# A minibinder interface on a C_GCAxxG_C_C family protein

The binder covered a surface formed by the N-terminal helix, an acidic loop and the C-terminal helix of its target, a C_GCAxxG_C_C family protein from Eubacteriales. All structures and outcomes here were computed, not measured, and real binding may differ.

Target: MLKDMAISYIESELKYGEERKLYHFNCAETLLCACNDTYNLGLDNKVFKAIVPFGGGFYSEKACGALTGAIAALGIMFSEDKPTSNDKLKEITRRWVKVFEDEFGSTECKDIKKTHRDEVTGCGLVMIRAAELFEKEIRESQSI

Starting binder: DDRRRRRSPEYSLRRRMKRLILILLSDGGGSLSPATRRRRQREAERLMAEFDPETRERVERYLERYRQ

Co-folded model of the target and the binder:
């Protein structure tokens, strides 16, 4: 389950006492890495480097990393070979953004932190819930 | 300086609470080996036993909010 993969990345820093910052995954990394493992995307290191600055809403509290990390996975899963034709990707991405916004009341890290961040898990509960919602959307899209 | 941050009693408590919450929210049976499930369950039991009643109640409130 995508939720359990996301949990494994969220709890990674808890295994390594004083070195925990070396094993911390931000929200975007967590969602993309969990998708990579769950859906067997075969991503190379350059892709993981590319997603890093999407954490913290581009370090600026803009679009939430849990949203954008999953969007990167959508690009890998549903992009066509031609840059002019991506109708399925557009449909799925729009639906994912809508589902996310309906659940959290916003797509912006600044807003979500006010209502969903907690002092114990940080954005942990947000990431786990986003993983559940995203997996549901992927399952429904595969019925087509 | 980093040592001060890591030895805070409140920091240590929050890490243990986070660990317990993550164990309790995981499926456990779907994607984990039997041995891993048992180890995580034992860890959860240990953490529950260590916590005072106030801390256990805080953890339950996090779980309730997530499950709604």
């Amino acid at each position: 389950m995508l939720k359990d993969m996301a949990i494994s990345y969220i709890e990674s820093e808890l295994k390594y006492g004083e070195e925990r910052k070396l094993y911390h995954f931000n929200c975007a990394e967590t969602l993309l890495c969990a998708c990579n493992d769950t859906y067997n995307l075969g991503l190379d290191n350059k892709v993981f480097k590319a997603i890093v600055p999407f954490g913290g809403g581009f370090y600026s509290e803009k679009a939430c990393g849990a949203l954008t990390g999953a969007i990167a996975a959508l690009g890998i899963m549903f992009s066509e070979d031609k840059p002019t034709s991506n109708d399925k990707l557009k449909e799925i991405t729009r639906r994912w953004v809508k589902v996310f916004e309906d659940e959290f009341g916003s797509t912006e890290c600044k807003d979500i932190k006010k209502t969903h961040r907690d002092e114990v898990t940080g954005c942990g509960l947000v990431m786990i819930r986003a993983a559940e919602l995203f997996e549901k959307e992927i399952r429904e899209s595969q019925s087509i | 300086d980093d040592r001060r941050r890591r030895r805070s009693p409140e920091y240590s408590l929050r890490r243990r609470m986070k660990r317990l919450i993550l164990i309790l929210l995981s499926d456990g049976g779907g994607s984990l080996s039997p041995a891993t499930r048992r180890r995580r369950q034992r860890e959860a039991e240990r953490l529950m036993a260590e916590f005072d009643p106030e801390t256990r109640e805080r953890v339950e409130r996090y779980l309730e909010r997530y499950r709604q």

Every replacement was made in the best binder so far, the incumbent.

## The acidic loop and its neighbours

The first design combined p.Ser31Val and p.Tyr62Lys. Ser31 had hydrogen-bonded to target Asp4, and Tyr62 had rested against target Asp118 and Val120. Our model suggested that the pair enhanced recognition, and it became the incumbent. Val31 packed against target Asp4 and Met5, while Lys62 kept the tyrosine's contacts and added salt bridges to target Asp118 and Glu119. Charge complementarity plausibly helped, although neither replacement was tested alone.

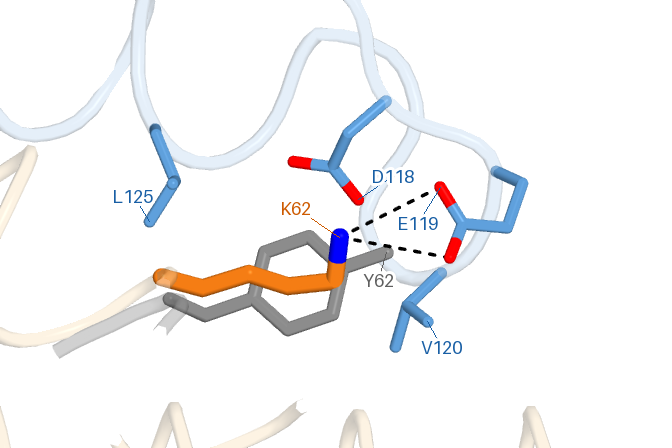
p.Tyr62Lys beside target Asp118, Glu119 and Val120, with the old side chain gray, the new orange and target residues blue. These views use one predicted model apiece and draw its polar contacts as dashes; only those that persist from model to model count as bonds in the text.

Next, p.Arg58Leu and p.Arg65Lys replaced arginines that had bonded to target Glu119 and the backbone of target Thr115, respectively. Versus the incumbent, this was predicted to be the weaker binder. Neither new residue held a steady contact, suggesting that charge and reach mattered here.

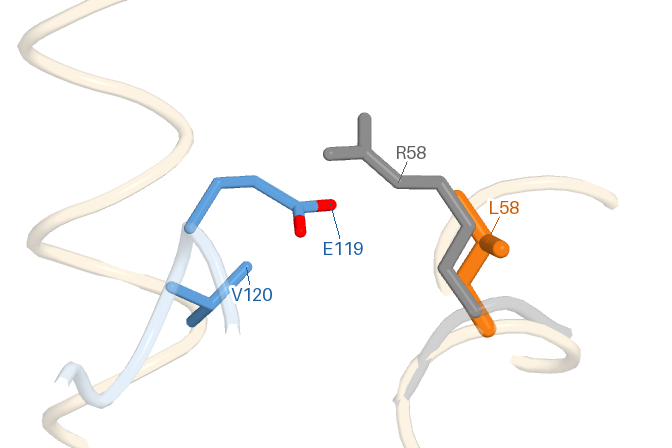
p.Arg58Leu beside target Glu119 and Val120.

With p.Arg14Tyr and p.Ile21Pro, residues lying against target Glu119 and Thr121, respectively, were exchanged. Predicted affinity sank far below the incumbent's. The binder could not be placed reliably, perhaps because proline disrupted its second helix.

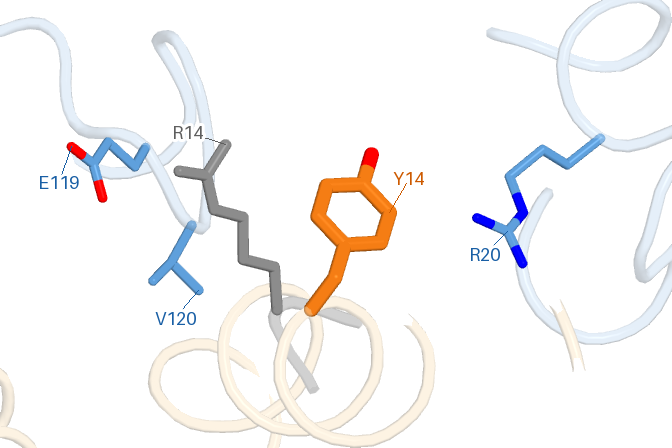
p.Arg14Tyr beside target Arg20, Glu119 and Val120.

The replacements p.Arg6Tyr and p.Met17Val altered an arginine that had grazed target Glu18 and a methionine packed against target Val120. The computed comparison with the incumbent came out far worse. Tyr6 found no steady partner and Val17 still met target Val120, but binder Arg58 and Lys62 lost their salt bridges to target Glu119. The shorter, branched valine may have shifted the fit against the loop.

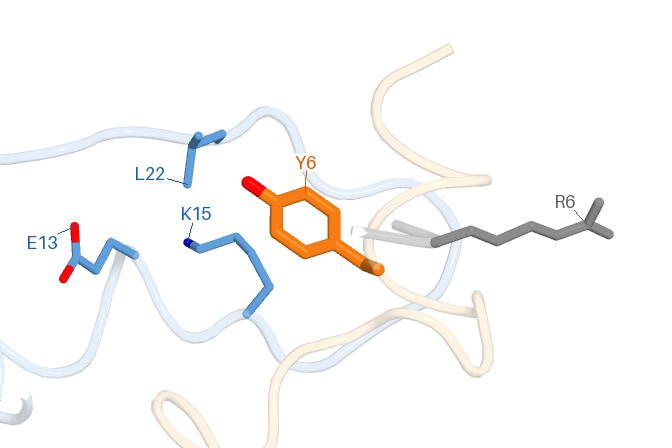
p.Arg6Tyr near target Glu13, Lys15 and Leu22, with the old binder laid onto the new pose.

Binder Arg15 had engaged target Glu13 and Leu14, and Lys62 the acidic loop. When p.Arg15Pro and p.Lys62Glu were introduced, predicted binding was weakened. Pro15 lost the hydrogen bond to the backbone of target Glu13, and Glu62 brought a like charge close to target Asp118. Repulsion and helix strain were both plausible causes.

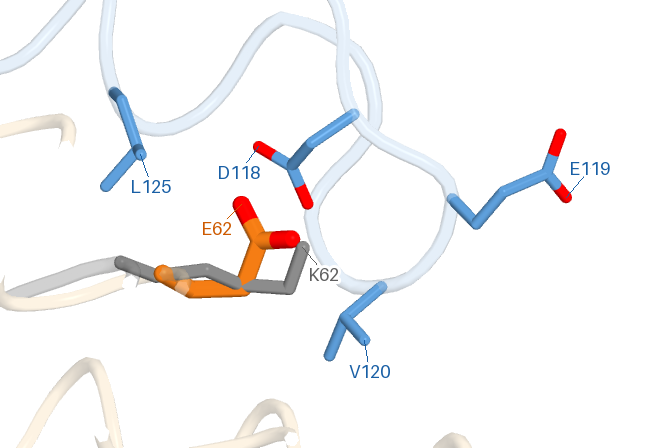
p.Lys62Glu beside target Asp118, Glu119 and Val120.

## The terminal helices and the binder's loop

Binder Lys18 and Arg40 had formed salt bridges with target Glu13 and Glu11, respectively. Following p.Lys18Tyr and p.Arg40Phe, predicted binding was greatly reduced. No dependable pose emerged, probably because neutral rings could not replace those charge pairs.

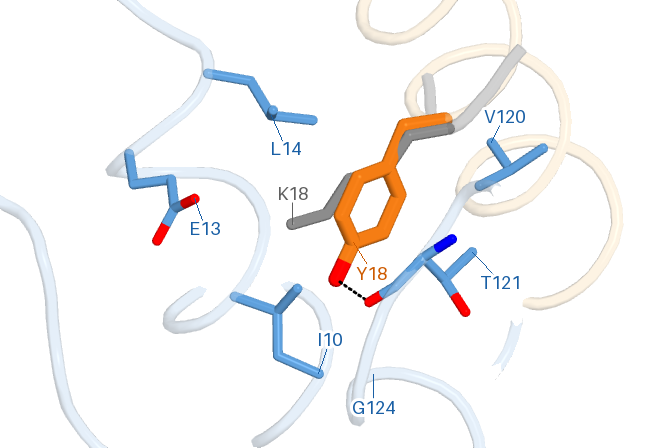
p.Lys18Tyr beside target Glu13, Leu14 and Thr121.

Another design paired p.Ser12Gln, at a position without steady contact, with p.Tyr66Phe. Tyr66 had packed against target Leu125, Ile128 and Arg129 and hydrogen-bonded to target Glu132. Our model suggested enhanced recognition, and both replacements entered the incumbent. Gln12 stayed unengaged, while Phe66 kept the packing without the bond to Glu132. This largely nonpolar patch may have preferred a ring with no hydroxyl to desolvate, though a contribution from Gln12 could not be excluded.

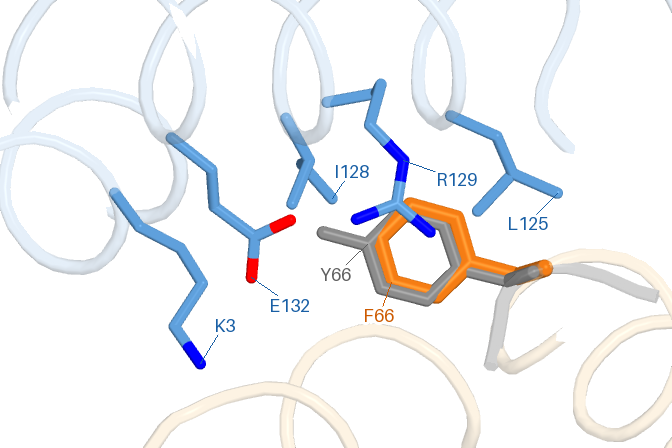
p.Tyr66Phe beside target Leu125, Ile128, Arg129 and Glu132.

In the binder's loop, p.Ser26Val removed a hydrogen bond to target Asp4, and p.Leu32Phe changed an unengaged residue. The variant was predicted to bind about as well as the incumbent and was not retained. Val26 packed against target Asp4 and Ile7, and Phe32 against target Ser8, perhaps offsetting the lost bond.

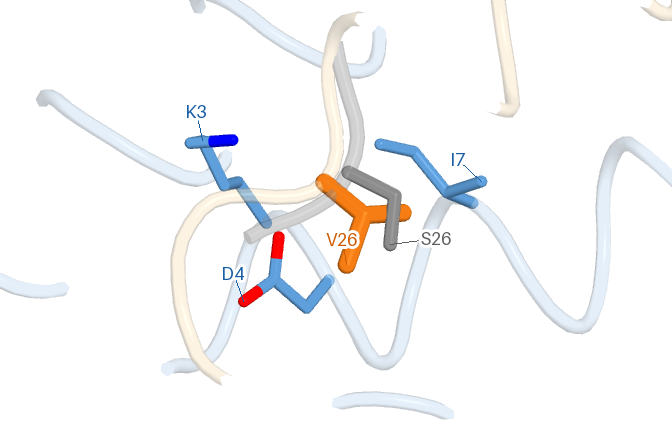
p.Ser26Val beside target Lys3, Asp4 and Ile7.

The replacements p.Arg6Leu and p.Glu10Lys involved residues with no steady target contact. Predicted affinity stayed level, so the incumbent stood. Leu6 reached target Gly17, Glu18 and Arg20, binder Asp2 gained salt bridges to target Arg20 and Lys21, and Lys10 remained free. These peripheral contacts apparently added little.

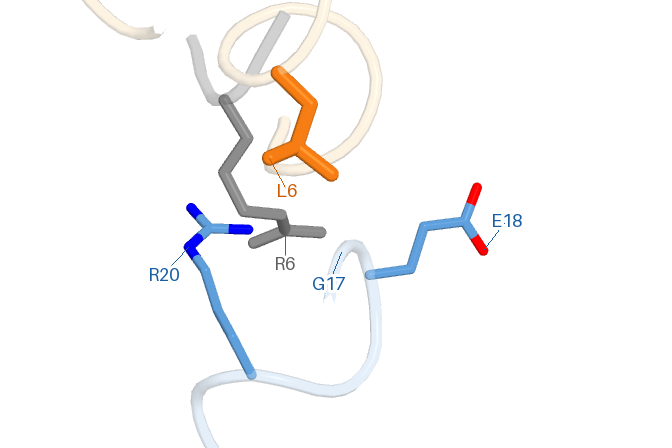
p.Arg6Leu beside target Gly17, Glu18 and Arg20.

Then p.Ser26Asp changed the serine bonded to target Asp4, while p.Phe66Tyr restored the hydroxyl on the ring against the target's C-terminal helix. The computed outcome was far worse. Tyr66 regained its bond to target Glu132, but Asp26 sat close to target Asp4, and binder Asp27, Val31 and Lys62 lost contacts. Since tyrosine had been accommodated earlier, repulsion between the aspartates seemed the likelier main cause.

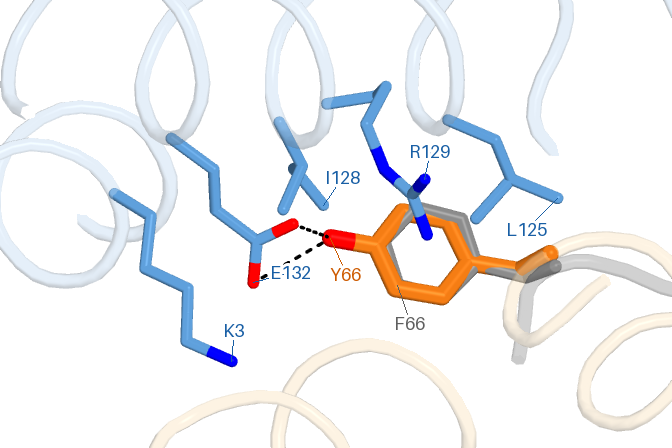
p.Phe66Tyr beside target Leu125, Ile128, Arg129 and Glu132.

## The binder's second helix and flanking contacts

Binder Arg19 had paired with target Glu11 and leaned on target Leu14, while Phe66 lay against the C-terminal helix. When p.Arg19Tyr and p.Phe66Leu were introduced, predicted binding was severely weakened. With no trustworthy pose, a poorly fitting tyrosine could not be distinguished from lost aromatic packing.

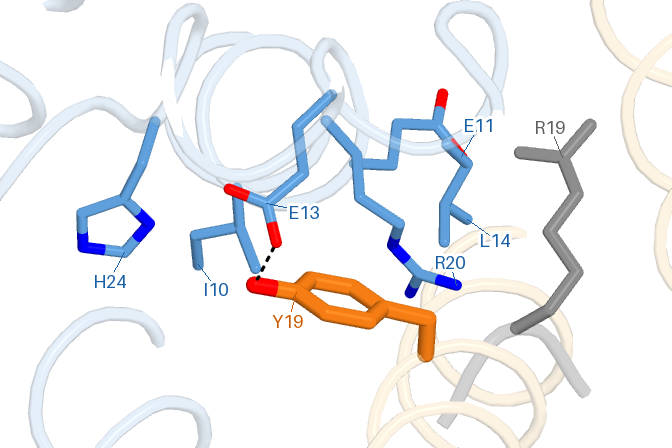
p.Arg19Tyr beside target Glu11, Glu13 and Leu14.

Both Arg15 and Arg19 had touched target Leu14, besides bonding to target Glu13 and Glu11, respectively. Following p.Arg15Gln and p.Arg19Ala, predicted binding was essentially unaltered, and the incumbent was kept. Gln15 hydrogen-bonded to target Arg20, and Ala19 only brushed target Leu14. The Arg19 salt bridge thus appeared dispensable, at least alongside Gln15.

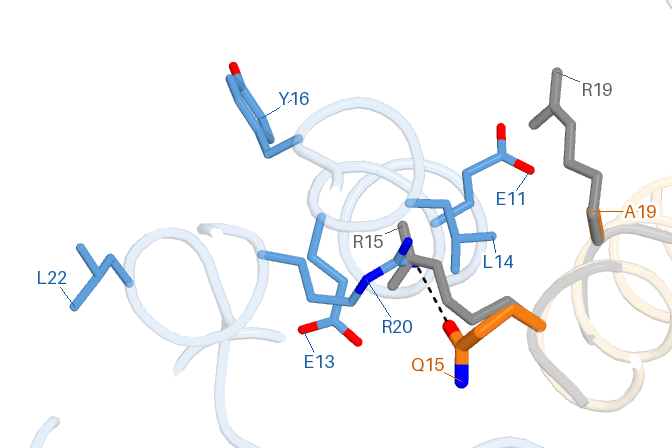
p.Arg15Gln and p.Arg19Ala near target Glu11, Glu13, Leu14 and Arg20.

A further design joined p.Arg19Glu, reversing the charge facing target Glu11, with p.Leu25Ile, where the backbone had bonded to target Lys3. Our model suggested that this greatly hindered recognition. Ile25 kept that bond and gained packing against target Ile128, while Glu19 scarcely reached target Leu14. Because alanine had been tolerated at 19, added negative charge or isoleucine's branching was a likelier cause than the missing salt bridge.

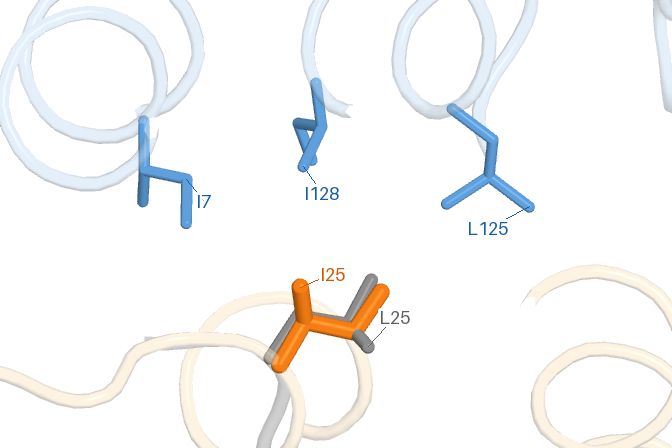
p.Leu25Ile beside target Ile7, Leu125 and Ile128.

Binder Leu22 had nestled against target Ile7, Ile10 and Glu11, and Arg58 had paired with target Glu119. The variant carrying p.Leu22Asp and p.Arg58Asp was predicted to be much the weaker binder. Its placement was uncertain, plausibly because one carboxylate faced nonpolar side chains and the other an acidic loop.

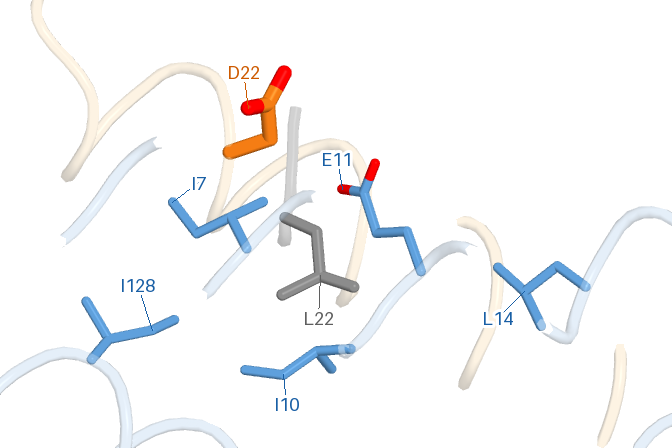
p.Leu22Asp beside target Ile7, Ile10 and Glu11.

The pair p.Lys18Trp and p.Leu25Trp replaced the lysine contacting target Glu13, Leu14 and Thr121 and the leucine bonded to target Lys3. Predicted affinity fell far below the incumbent's. No reliable complex was obtained; the indoles may have crowded the interface while costing a salt bridge.

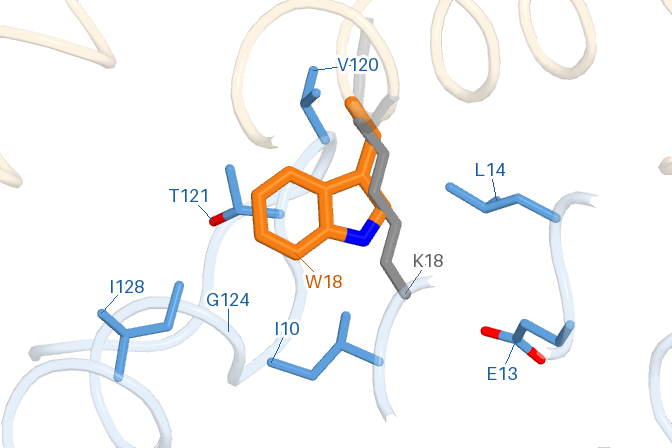
p.Lys18Trp beside target Glu13, Leu14 and Thr121.

With p.Arg40Ala and p.Arg67Pro, the binder exchanged a salt-bridge partner of target Glu11 and a residue that had skimmed target Arg129. The computed result was far worse, and the pose was unresolved. Either the lost charge or a proline distorting the helix beside binder Phe66 could have been responsible.

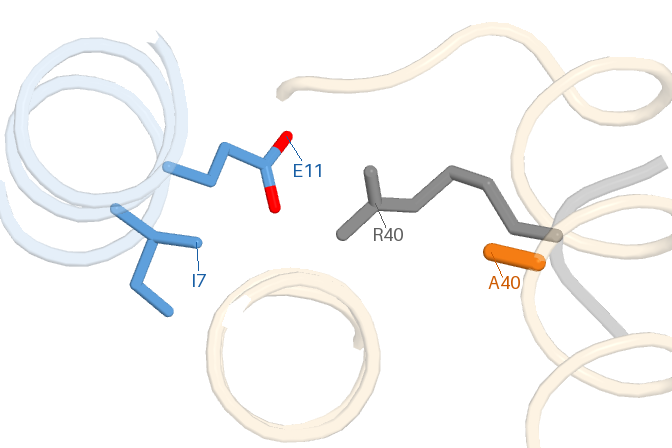
p.Arg40Ala near target Ile7 and Glu11, with the variant laid onto the earlier pose.

Binder Ile21 had packed against target Thr121, and the Leu25 backbone had bonded to target Lys3. When p.Ile21Leu and p.Leu25Lys were introduced, predicted binding was sharply weakened. No credible pose was available to explain this, although lysine would have been poorly suited to lying near target Lys3 and Ile128.

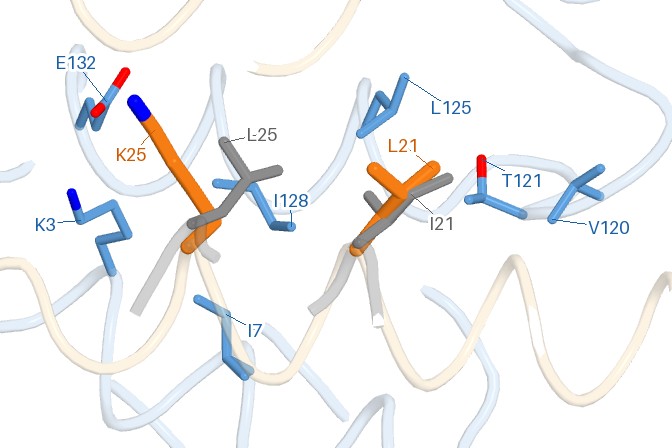
p.Leu25Lys and p.Ile21Leu near target Lys3, Thr121 and Ile128, with the variant laid onto the earlier pose.

## The interface as a whole

The best design carried p.Ser12Gln, p.Ser31Val, p.Tyr62Lys and p.Tyr66Phe. It was predicted to bind better than the starting design, with a confidently modelled interface.

Final binder: DDRRRRRSPEYQLRRRMKRLILILLSDGGGVLSPATRRRRQREAERLMAEFDPETRERVERKLERFRQ

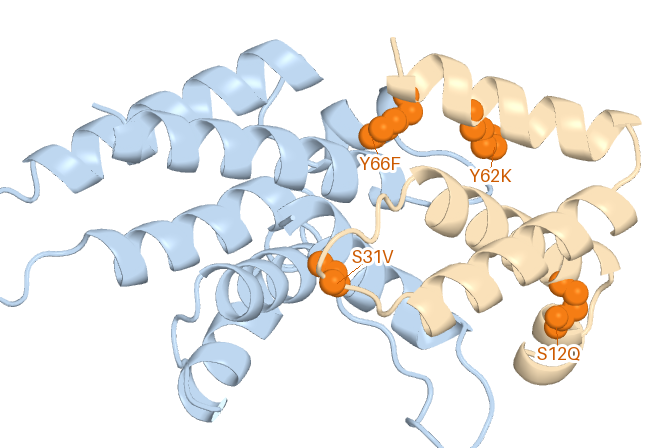
The final complex, with the target pale blue, the binder pale orange and side chains that differ from the start as orange spheres.

Although paired replacements left individual contributions uncertain, the predictions favored a nonpolar centre bordered by positive charge. The centre comprised binder Met17 and Ile21 against target Val120 and Thr121, Leu22 against target Ile7 and Ile10, Leu25 alongside, and Phe66 against target Leu125 and Ile128. Long basic side chains suited binder positions 18, 40, 58 and 62, facing target Glu13, Glu11 and the Asp118–Glu119 loop. Neutral residues suited positions 26 and 31 beside target Asp4, while positions 6, 10, 15, 19 and 32 allowed some latitude. The predictions argued against acids at binder positions 19, 22, 26, 58 and 62, aromatic rings at 18 and 19, departures from leucine at 25, and prolines in the contacting helices.